Tuning a nanobody against a HicB antitoxin

The starting design was a 122-residue nanobody, modelled with its CDR2 and CDR3 loops against a type II toxin-antitoxin system HicB family antitoxin from Lactobacillus. All structures and binding outcomes here were computed, and none came from experiment.

Target: MKSLTYKGYQGNIEEKQDFFFGHVLGLQNTIISYEGRNLKELEKDFRAGIDDYLENCRLQQVEPEKAKYWAQ

Starting nanobody: QVQLQESGGGLVQAGGSLRLSCAASGTTSNISLMGWYRQAPGKERELVASITRLRLIDYADSVKGRFTISRDNAKNTVYLQMNSLKPEDTAVYYCAVAGRVINLSTGGYLYWGQGTQVTVSS

Numbering runs sequentially along each chain, without an antibody scheme. In CDR3, the backbones of R100, I102 and L104 hydrogen-bonded to the target's backbone at S33, I31 and N29, like an extra strand on a sheet. R100 also formed salt bridges with the target's helical D45 and D52. In CDR2, T52, R53 and L54 hydrogen-bonded to the target's E35, while L54 and L56 covered its F19. Every mutation below was made in the nanobody, on the running best of the moment.

1. L54E/L56F weakened predicted binding. L54 had rested on the target's F19, E35, G36 and R37, and L56 on its K16 and F19, but the variant could not be placed reliably. A glutamate beside the target's acidic E35 may have been repelled, though the phenylalanine could share the blame.

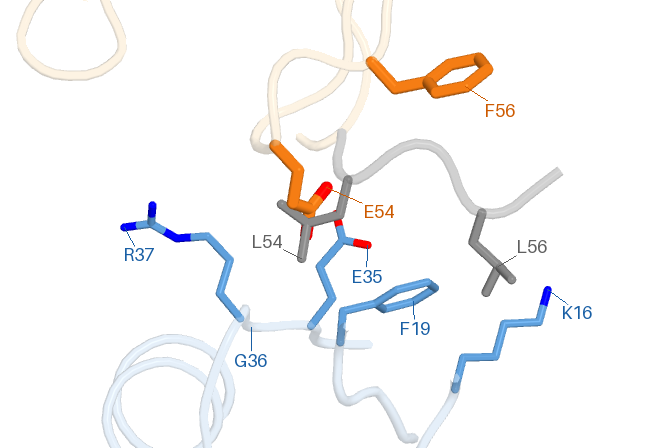
L54E/L56F near the target's K16, F19, E35, G36 and R37, with old side chains in gray, new ones in orange and target residues in blue. Throughout, dashed lines are the polar contacts of just the one model drawn; a bond that most other predictions lack is treated as absent in the text.

2. R53W/L56W underperformed the starting design in silico. R53 had bonded to the target's E35 through its backbone, and L56 had lain against its K16 and F19. No dependable pose emerged, perhaps because two tryptophans crowded CDR2.

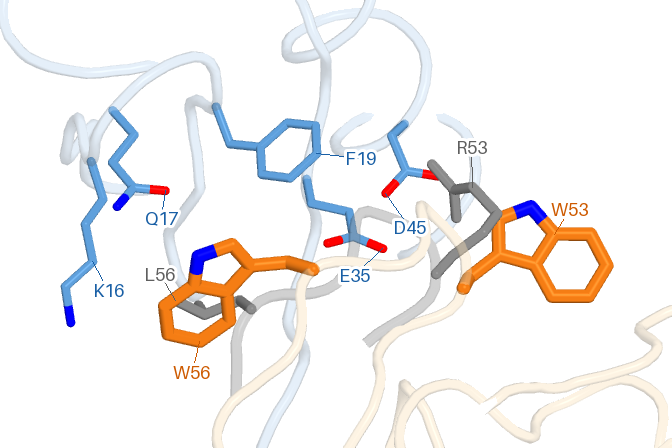
R53W/L56W with the target's K16, F19, E35 and D45.

3. With V101E/L104A, predicted binding was much weaker. V101 had nestled against the target's I32 and Y53, and L104 against its N29 and I31. Putting a charge on one greasy contact while trimming the other plausibly undermined CDR3, and the docking became uncertain.

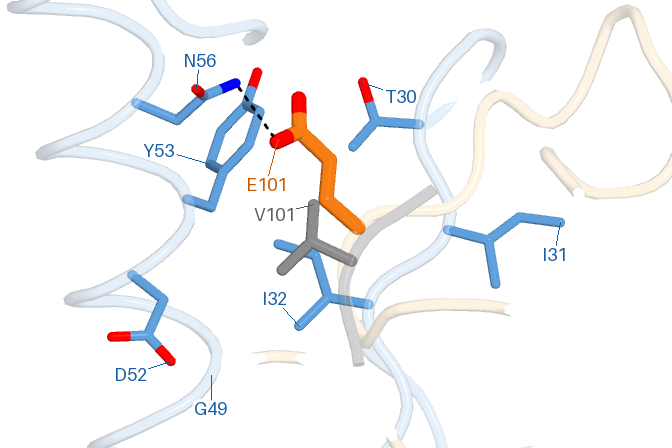
V101E beside the target's I32, D52 and Y53.

4. L56F/V101M also underperformed in silico, leaving no trustworthy pose. Both positions stayed hydrophobic, so shape may have mattered: a rigid ring replaced the leucine on the target's F19, and a long, flexible chain replaced the branched valine on its I32 and Y53.

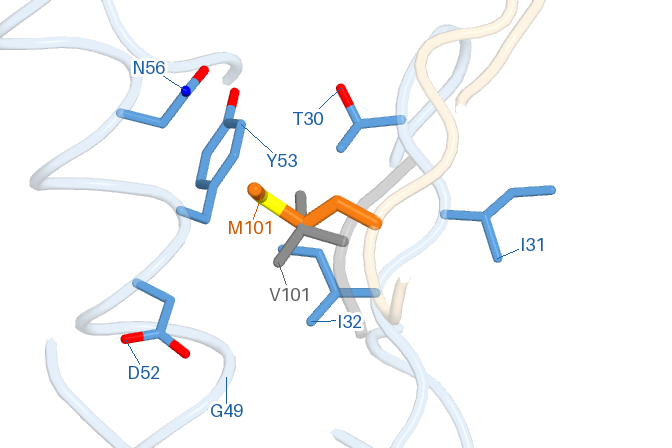
V101M among the target's I32, D52 and Y53.

5. V101I strengthened predicted binding and became the running best. Isoleucine retained the contacts with the target's I32 and Y53 and also reached its D52. Keeping valine's branching while adding one carbon probably filled the space between strand and helix more snugly.

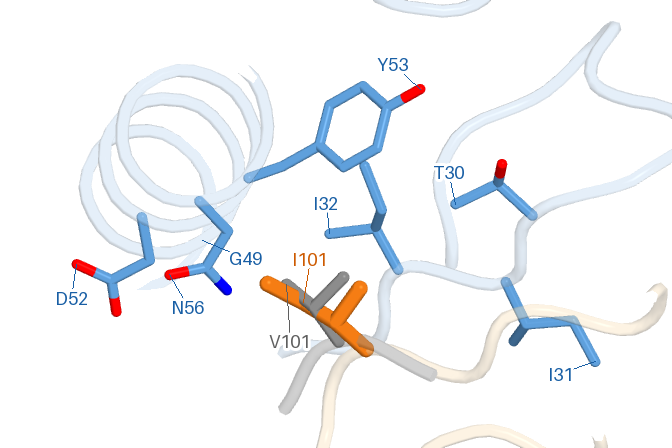
V101I next to the target's I32, D52 and Y53.

6. L54E/L104A fell far behind the running best in silico. These leucines had covered the target's F19 at one end of the interface and its I31 at the other. Losing both hydrophobic contacts may explain why the model settled on no clear arrangement.

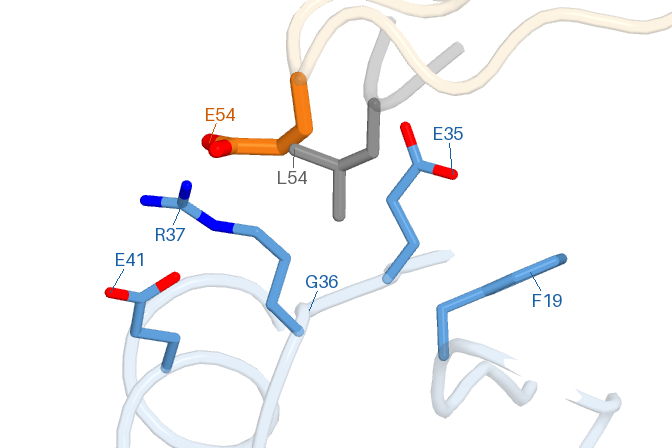
L54E with the target's F19, E35, G36 and R37.

7. Predicted binding was far weaker for R53Y/L54H. Both original residues had used their backbones to bond to the target's E35. The new rings may have disturbed that geometry, with histidine also a more polar cover for the target's F19, but the pose was too uncertain to tell.

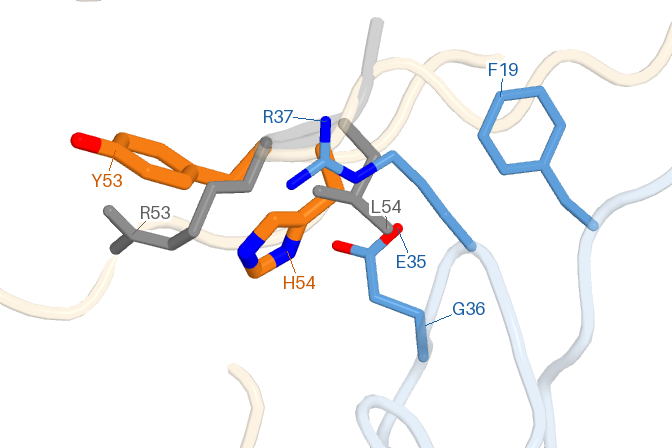
R53Y/L54H near the target's F19, E35, G36 and R37.

8. L54Y/S105R gave weaker predicted binding. Y54 still touched the target's F19 and E35, but lost leucine's contacts with G36 and R37 and the backbone hydrogen bond to E35. R105 leaned on the target's N29, which serine had only grazed. The CDR2 losses seemed to outweigh that gain.

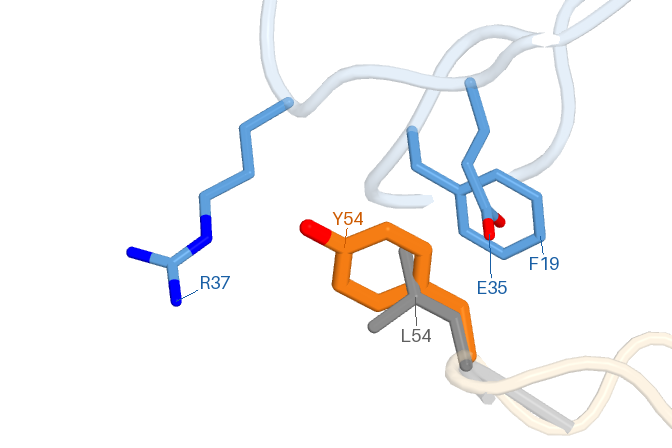
L54Y by the target's F19, E35 and R37, with the old binder laid onto the new pose.

9. R100L alone underperformed badly in silico, and no convincing complex formed. Arginine had made a salt bridge with the target's D45, hydrogen-bonded to the backbone of its S33 and D45, and lain across its G49. Leucine has neither the charge nor the side-chain donors for this, which likely explains the drop.

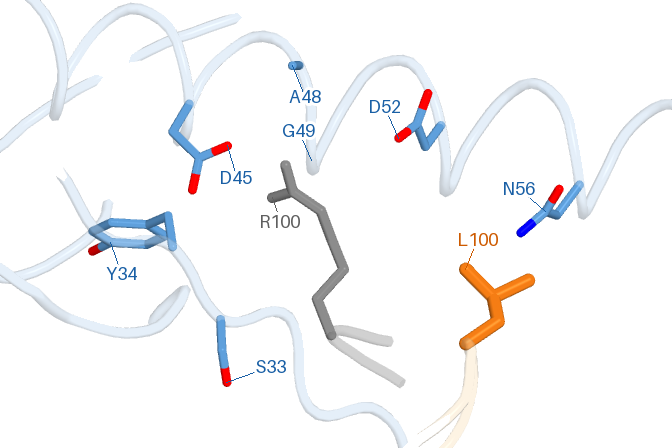
R100L near the target's S33, D45, G49 and D52, with the variant laid onto the earlier design's pose.

10. S29F/R55G outperformed the running best in silico and replaced it. Neither original residue had touched the target consistently. F29, in CDR1, still did not, and G55 only brushed the target's Q17 and F19. The contacts do not explain the gain, although glycine may have eased the CDR2 turn.

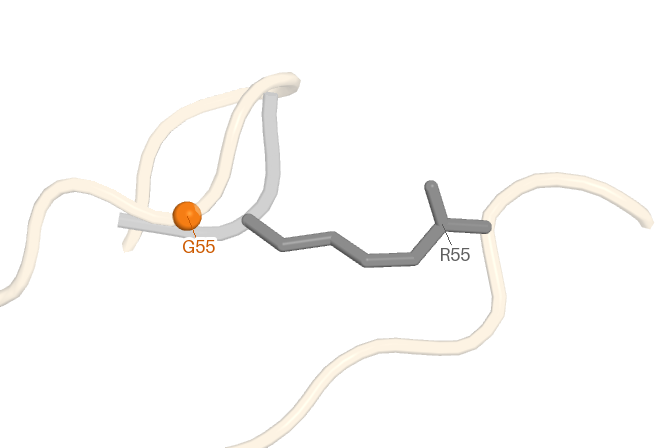
R55G, with no target residue close enough to be drawn.

11. R100Y/I102N made predicted binding much weaker, with no reliable pose. Tyrosine could not replace the salt bridge to the target's D45. Asparagine, which favors strands less than isoleucine does, may also have loosened the backbone pairing with the target's I31.

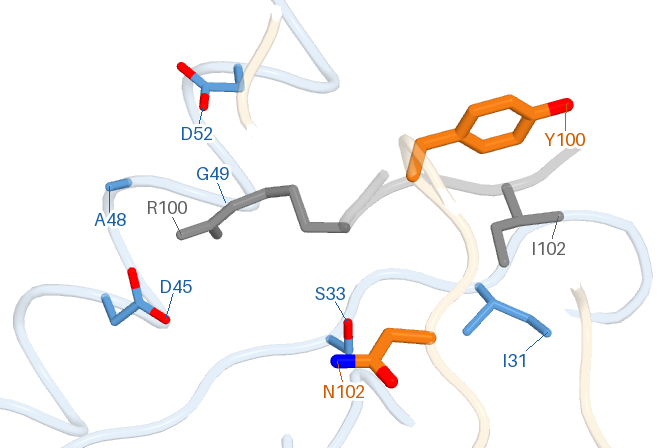
R100Y/I102N by the target's I31, S33 and D45, with the variant laid onto the earlier design's pose.

12. L54R/N103Q underperformed by a wide margin in silico, and its placement was unresolved. N103 had hardly met the target's N29, so suspicion fell mainly on position 54, where a long cation replaced a leucine fitted against the target's F19 and R37.

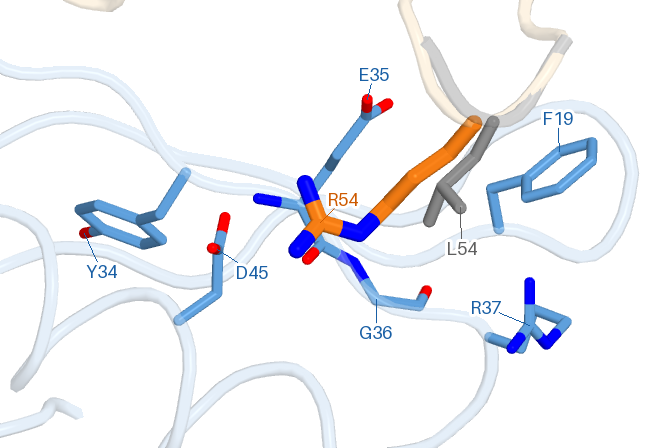
L54R near the target's F19, E35 and R37, with the variant laid onto the earlier design's pose.

13. For L54G/L56S, predicted binding was far weaker. L56 had by now spread across the target's K16, Q17, F19 and F21. Shrinking both leucines together probably left too little to cover F19, and the nanobody found no definite position.

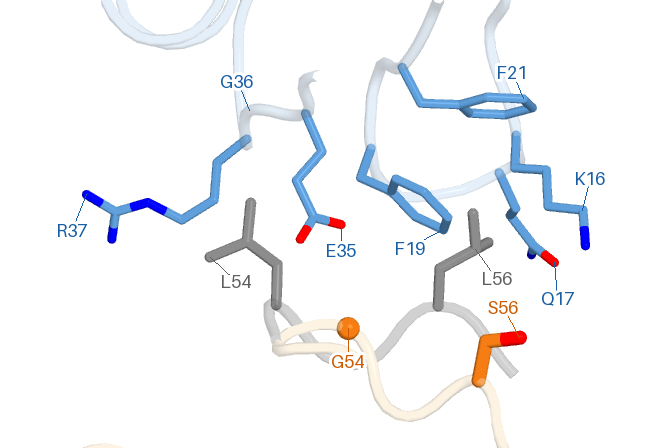
L54G/L56S with the target's K16, F19, F21, E35 and R37.

14. L56G/R100L heavily underperformed in silico, again without a credible pose. It removed the side chain lying on the target's F19 and F21 along with the salt bridge to its D45. R100L had been very costly alone, so this said little about the glycine.

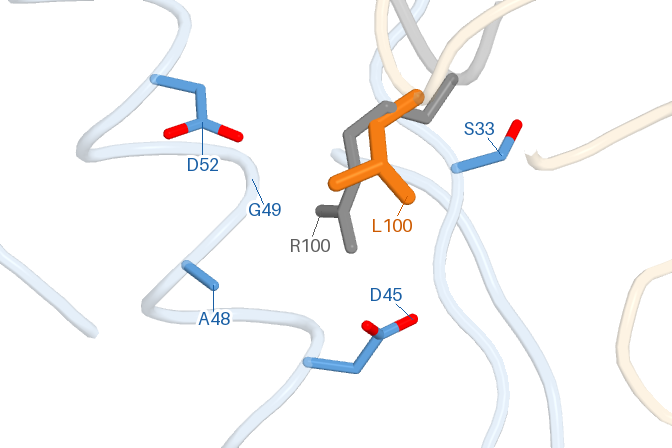
R100L beside the target's S33, D45 and G49.

15. L56S/G99L produced stronger predicted binding and became the running best. Of leucine's contacts, S56 kept only the target's F19, while L99 newly skimmed its S33. Elsewhere, the nanobody's F29 met the target's N56, and I102 and Y109 settled onto the target's I31. A subtle reseating may have helped, though neither mutation can take sole credit. Unlike design 13, this one retained L54.

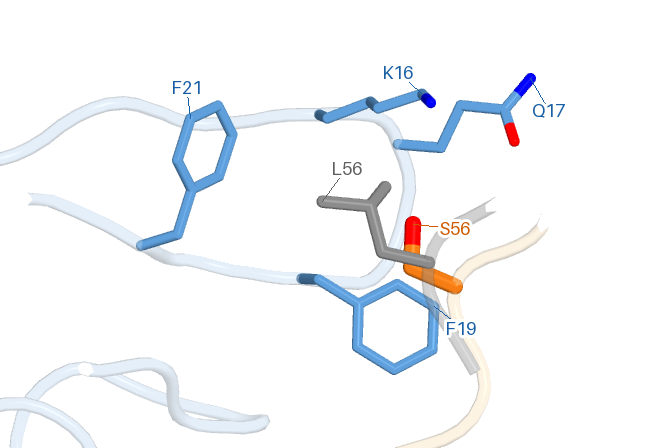
L56S near the target's K16, Q17, F19 and F21.

16. D58Y left predicted binding much weaker. In the running best, this CDR2 aspartate formed a salt bridge with the target's K16. A bulky, neutral tyrosine could not reproduce that pairing, a likely reason the pose became doubtful.

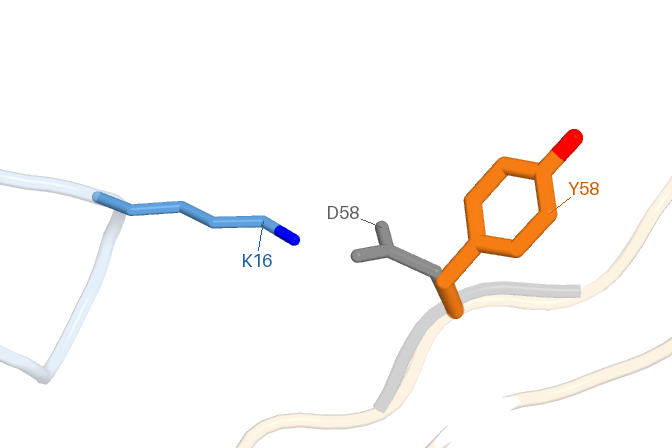
D58Y by the target's K16, with the variant laid onto the earlier design's pose.

17. F29V/S105R outperformed the running best in silico and was kept. V29 drew back to a glancing contact with the target's N56, while the longer R105 rested on the target's N29. R100 lost a backbone hydrogen bond to the target's S33, and I101 no longer packed against its I32, so the contacts explain the gain only partly. S105R's presence here pointed to L54Y as the likelier problem in design 8.

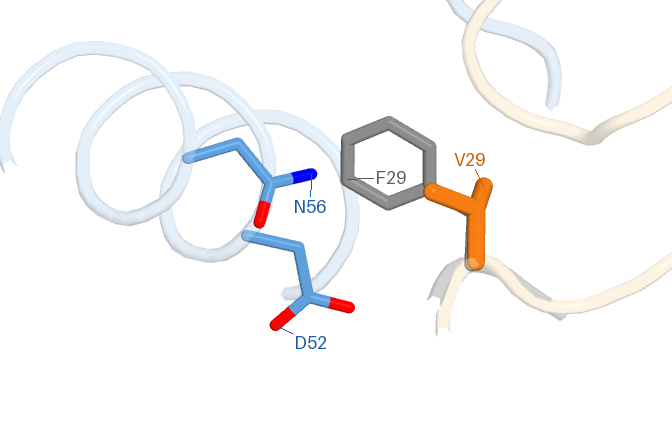
F29V near the target's D52 and N56.

Design 17 was the overall best, carrying S29V/R55G/L56S/G99L/V101I/S105R. Its modelled interface was confident, and its predicted binding was far stronger than that of the starting design.

Final nanobody: QVQLQESGGGLVQAGGSLRLSCAASGTTVNISLMGWYRQAPGKERELVASITRLGSIDYADSVKGRFTISRDNAKNTVYLQMNSLKPEDTAVYYCAVALRIINLRTGGYLYWGQGTQVTVSS

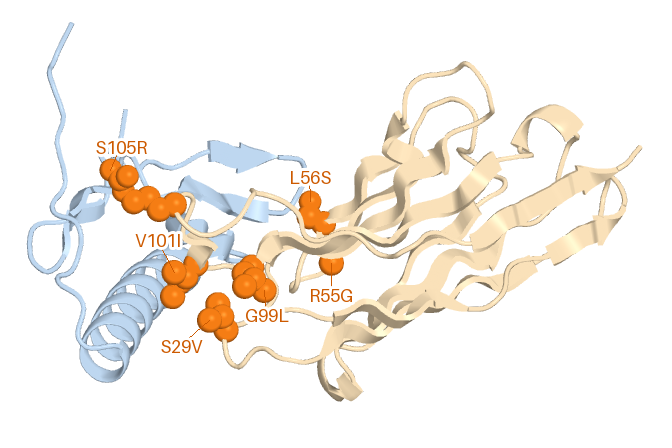
The final complex, with the target in pale blue, the nanobody in pale orange and side chains that differ from the start as orange spheres.

The predictions favor a binder whose CDR3 backbone pairs with the target's N29, I31 and S33, and whose CDR2 hydrogen-bonds to the target's E35. Two charged partners stand out: arginine at binder position 100 for the target's D45, and aspartate at 58 for its K16. Replacing either one alone was very costly in silico.

Between these anchors, the models prefer branched hydrophobic side chains: leucine at 54 over the target's F19 and G36, isoleucine at 101 against its D52 and Y53, and I102 and L104 on its I31. Only the isoleucine at 101 was tested on its own, but every design that altered 54, 102 or 104 underperformed. Position 56 can be as small as serine, at least alongside L54 and L99, and glycine at 55 and arginine at 105 are accommodated. The predictions argue against neutralizing the charged anchors, putting charge at 54 or 101, shrinking L104, or crowding positions 53, 54 and 56 with aromatic rings.